# An antibody Fv against a mitochondrial inner membrane protease subunit

This site poses a mixed chemical problem. Prolines, leucines and a methionine offer nonpolar surface, but they lie among charged side chains and exposed backbone, so a binder must cover the greasy parts without leaving polar groups buried and unpaired. The target was a mitochondrial inner membrane protease subunit from Psoroptidia, possibly a single domain of it. All structures and binding outcomes here were computed, and none was measured.

Target sequence: MMIIKMNFLYWTTKVIRMNFHTTRNYRQLTKSLNATKKLFVYNDKQNIIGTFDKLKNAIRTFTVVVATTWCITRYFAEPILLQGPSMEPTILHNDIIIAEKYTAAFHRNDYKRGDIVVVRSPMNPHQFICKRIAAMPGDIISERFHFSNYRQTVQKGHVWLMGDNKTNSTDSREFGALPMGLIIGRVIYRIWPLNRIENLKNQFVESNKKDF

Starting Fv: VH: DVQLQESGPSLVKPSQTLSLTCSVTGDSITRGLWSWIRKFPGNRLEYMGYVNSKGKVYYNPSLKSRISITRDTSKNQYYLDLNSVTTEDTATYYCANLGRFYWGQGTLVTVSA VL: DIVLTQSPATLSVTPGNSVSLSCRASQSVEMMLHWYQQKSHESPRLLIKYAEFRQSGIPSRFRGRGRGTRFRLSINSVETEDFGMYFCQQQSQGTFTFGGGTKLEIK

Residues are numbered sequentially along each chain, not by an antibody convention. In the starting model, the light chain covered the target's P122–H126 loop and its L178, P179 and L182 patch. The heavy chain met target E143, F145, M123 and the helical turn around E174.

## The CDR-L2 rim and CDR-H1

Light-chain Q55E probably raised affinity above that of the starting design. This CDR-L2 position only grazed target Q155, both before and after the swap. The added negative charge may have suited the wider surroundings, but no direct contact explained the gain. The swap was carried forward.

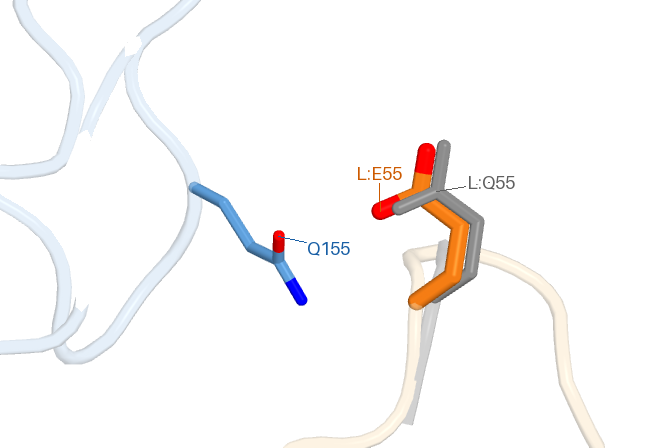
Light-chain Q55E beside target Q155, with the old side chain gray, the new one orange and target residues blue. Only one of the repeated predictions is pictured each time, with dashes for its possible hydrogen bonds; only those that persist from model to model count as bonds in the text.

Heavy-chain G32N was dropped, with binding predicted to be far worse than for the best design so far. The CDR-H1 glycine had hydrogen-bonded through its backbone to target E174. Asparagine instead made a backbone-to-backbone bond with target R173, while heavy-chain R100 settled against target G176. Adding a side chain may have displaced a loop that relied on glycine's small size or flexibility.

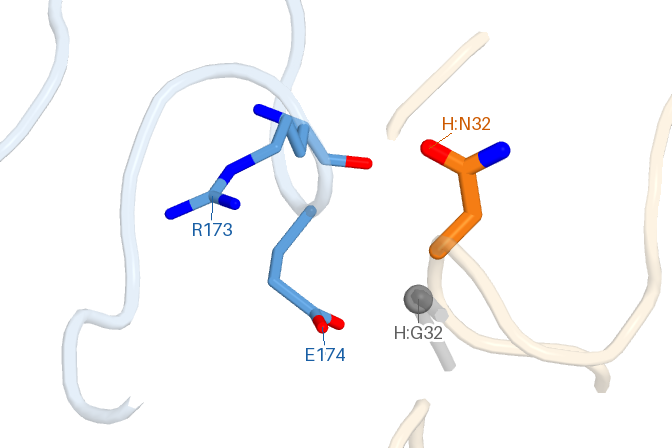
Heavy-chain G32N with target R173 and E174.

## The proline and leucine patch

For heavy-chain R31S + light-chain Y50I, the predicted result was a large loss of binding. R31 had formed a salt bridge with target E143, and Y50, in CDR-L2, had lain against target P122, L178, P179 and L182. The mutant could not be placed reliably on the target, so its contacts were unknown and neither swap could be blamed alone.

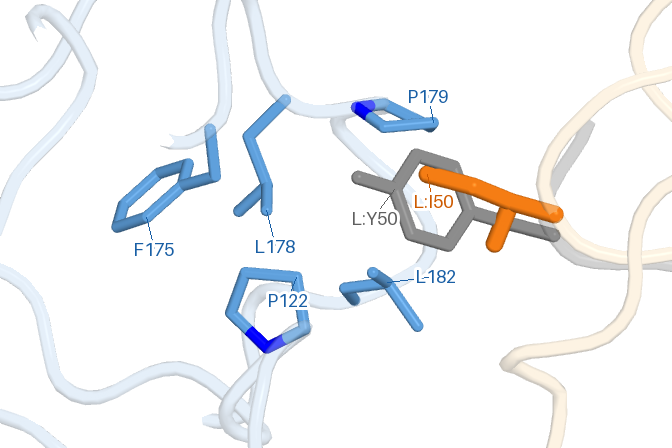
Light-chain Y50I with target P122, F175, L178, P179 and L182.

Light-chain Y50M looked like a far weaker binder in the prediction. Methionine kept target P179 and L182 but lost P122 and L178, and the hydrogen bonds from light-chain K49 and R54 to target Q155 disappeared. Hydrophobicity alone was apparently insufficient: a broad, rigid ring could span this patch where a flexible chain did not.

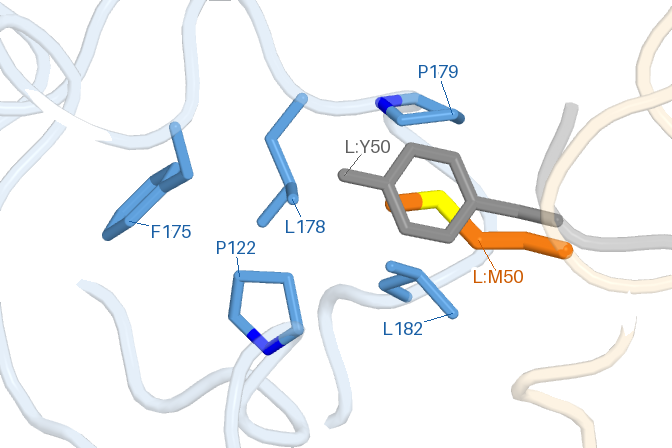
Light-chain Y50M with target P122, F175, L178, P179 and L182.

With heavy-chain G32K + light-chain M32Y, affinity probably sank far below the best design so far. The swaps replaced the glycine bonded to target E174 and a CDR-L1 methionine nestled against target R120, P122, P125 and L182. No trustworthy pose emerged. Crowding at heavy-chain position 32 would agree with the G32N result, though the tyrosine may also have been too bulky.

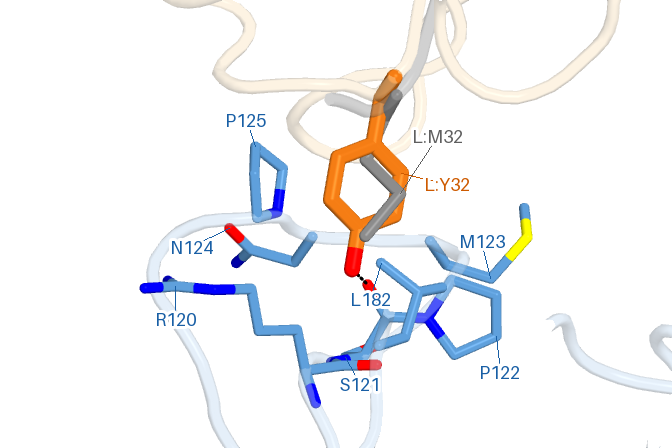
Light-chain M32Y with target R120 through P125 and L182.

## The helical turn and its flanks

Heavy-chain R31Y + R100K was a keeper, predicted to bind better. Both arginines had formed salt bridges with target E143, and R100, in CDR-H3, had also bonded to the backbone of target R173 and rested on E174 and F175. Now Y31 lay against target R173, K100 met G176, and heavy-chain D27 gained a hydrogen bond to target Q152. The light-chain bonds to target Q155 were lost.

A tyrosine ring plausibly makes a better neighbor for the target's arginine than another positive charge does. The swaps were not separated, however, and both were carried forward.

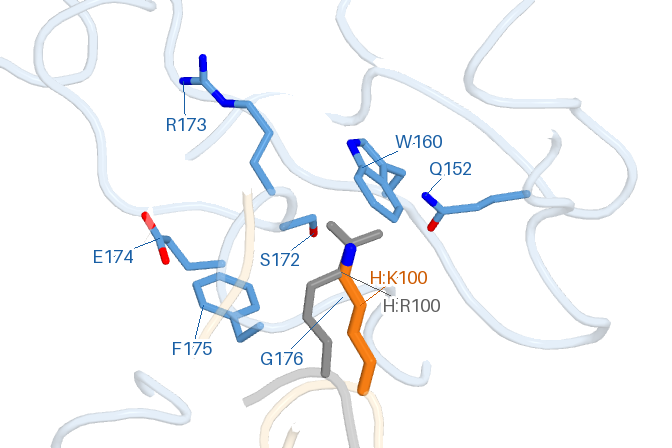
Heavy-chain R100K with target Q152, W160 and S172 through G176.

Light-chain S28Q + F53L gave a predicted loss relative to the best design so far. Q28 retained the backbone bond to target H126 and added packing there. In CDR-L2, leucine held only target P179, whereas phenylalanine had also covered G181 and L182. Light-chain M32 picked up target L182, but Y50 lost P122 and L178, and K49 lost its packing on H158. Removing the ring may have loosened the whole patch, although S28Q could have contributed.

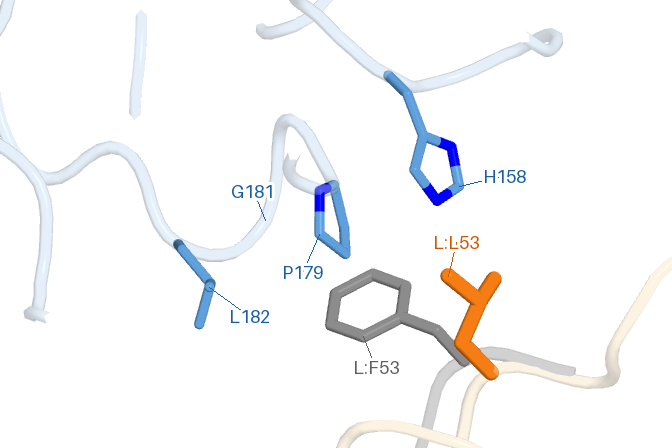
Light-chain F53L with target H158, P179, G181 and L182.

Heavy-chain G99L + light-chain Q93E looked like a better binder in the model, and both swaps were kept. The CDR-H3 glycine had merely brushed the helical turn. Leucine reached target M123 and F175, while heavy-chain K100 gained F175 and L33 gave up M123. In CDR-L3, E93 only skimmed the loop where Q93 had bonded to the backbone of target M123 and touched N124. Filling the nonpolar gap was the likelier source of the gain, but neither swap was tested alone.

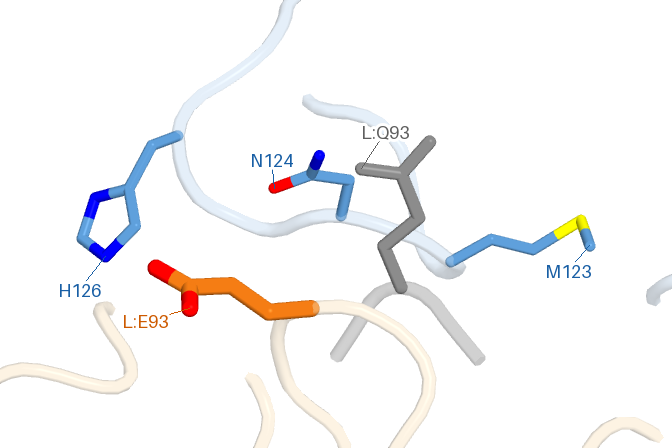
Light-chain Q93E with target M123, N124 and H126.

## CDR-L2 and the outer contacts

The affinity of heavy-chain D27H + light-chain Y50V probably fell far below the best design so far. Histidine lost the bond to target Q152, and valine, like methionine before it, held P179 and L182 without reaching P122 or L178. Light-chain M31 and M32 lost target R120, and F53 lost L182. New contacts from heavy-chain V2 to target Y150 and light-chain M32 to L182 apparently did not compensate. The pattern again suggested a need for the ring at position 50.

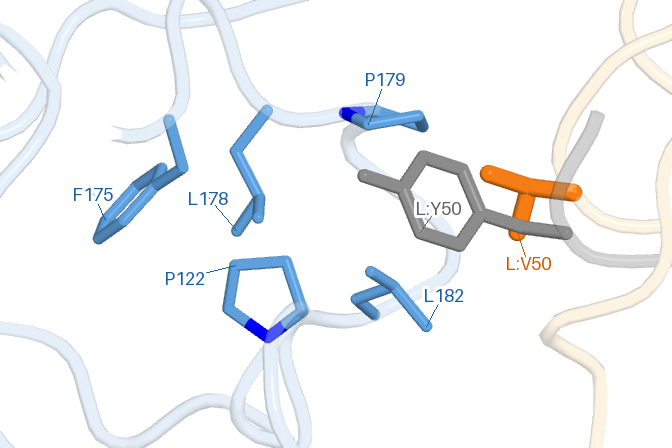
Light-chain Y50V with target P122, F175, L178, P179 and L182.

Light-chain E52A brought no predicted gain or loss and was not kept. The CDR-L2 glutamate had only fleetingly approached target R108, and alanine made no lasting contact. That opposite-charge pairing seemed too loose to matter.

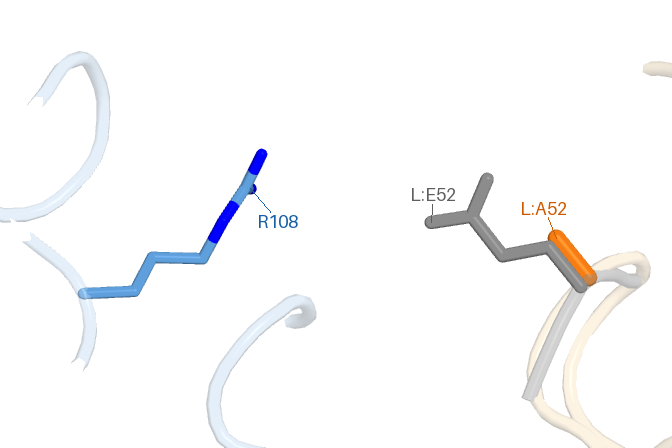
Light-chain E52A with target R108.

For heavy-chain D27L + light-chain Q91L, predicted binding stayed about level, and neither swap was kept. L27 gave up the bond to target Q152 and just grazed E143 and Y150. In CDR-L3, L91 traded a hydrogen bond to the backbone of target P122 for packing on M123. Either those bonds contributed little, or the new packing offset their loss.

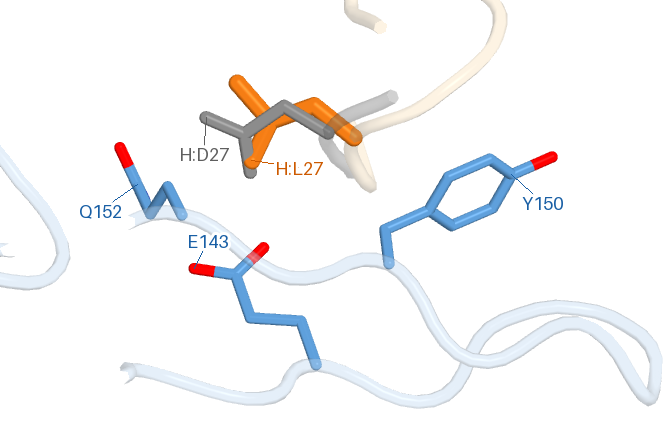
Heavy-chain D27L with target E143, Y150 and Q152.

## The proline loop and CDR-H3

Heavy-chain G26S + light-chain M32E looked like a weaker binder in the prediction. Position 26 remained marginal, near target Y150. E32 still touched target P122 and P125, but both it and light-chain M31 lost R120. No salt bridge formed, so the mutant probably placed an unpaired charge against prolines, though the serine's share was unknown.

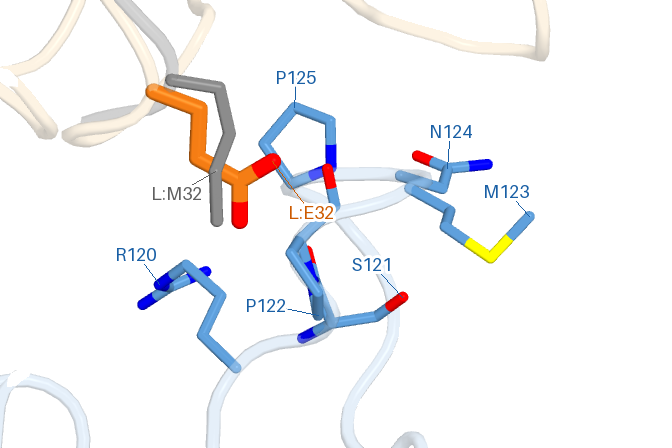
Light-chain M32E with target R120 through P125.

Heavy-chain L99Q probably lowered affinity. Glutamine touched target M123 and F175 just as leucine had, so the difference likely lay in chemistry. An amide pays to shed water, and these nonpolar side chains offered little hydrogen bonding in return.

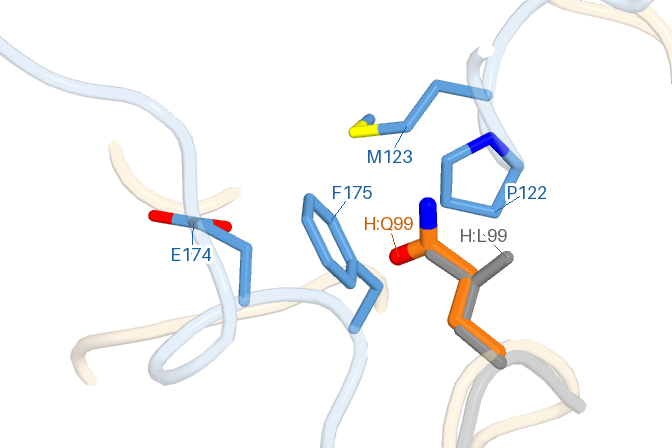
Heavy-chain L99Q with target P122, M123, E174 and F175.

Heavy-chain K100H + light-chain K49L was dropped, with weaker binding predicted. Histidine kept target F175 and G176 but bonded to the backbone of E174 and G176 instead of R173. At framework position 49, leucine lost lysine's hydrogen bond and packing with target H158. The heavy-chain D27 bond to target Q152 also disappeared. Either lysine's reach or charge could have mattered.

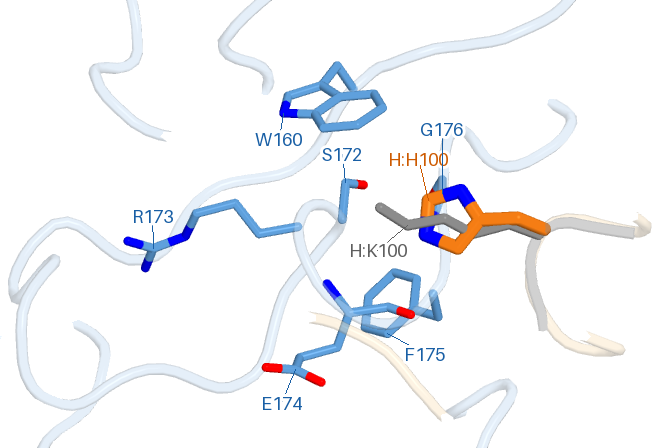
Heavy-chain K100H with target W160 and S172 through G176.

## The whole interface

The best design overall carried heavy-chain R31Y + G99L + R100K and light-chain Q55E + Q93E. It was predicted to bind far better than the start, with a confidently modelled interface.

Final Fv: VH: DVQLQESGPSLVKPSQTLSLTCSVTGDSITYGLWSWIRKFPGNRLEYMGYVNSKGKVYYNPSLKSRISITRDTSKNQYYLDLNSVTTEDTATYYCANLLKFYWGQGTLVTVSA VL: DIVLTQSPATLSVTPGNSVSLSCRASQSVEMMLHWYQQKSHESPRLLIKYAEFRESGIPSRFRGRGRGTRFRLSINSVETEDFGMYFCQQQSEGTFTFGGGTKLEIK

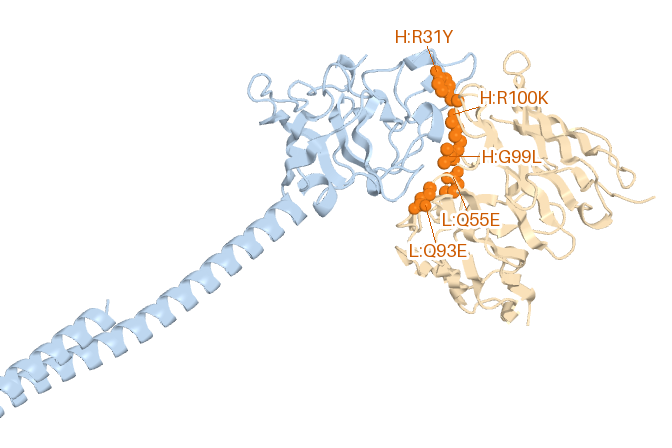
The final complex, with the target pale blue, the binder pale orange and side chains that differ from the start as orange spheres.

On the light chain, the predictions favored tyrosine at 50 across target P122, L178, P179 and L182. From paired swaps, they also favored phenylalanine at 53, methionine at 32 against the proline loop, and lysine at 49 beside target H158. Glutamate was preferred to glutamine at 55, for reasons the contacts left open.

On the heavy chain, they favored glycine at 32 beside target E174, nonpolar leucine at 99 against M123 and F175, and the pairing of Y31 with K100 along the helical turn. The salt bridges to target E143 appeared dispensable.

The predictions argued against replacing the light-chain rings with aliphatic side chains, enlarging heavy-chain G32, or putting polar groups against the target's methionine, phenylalanine and prolines.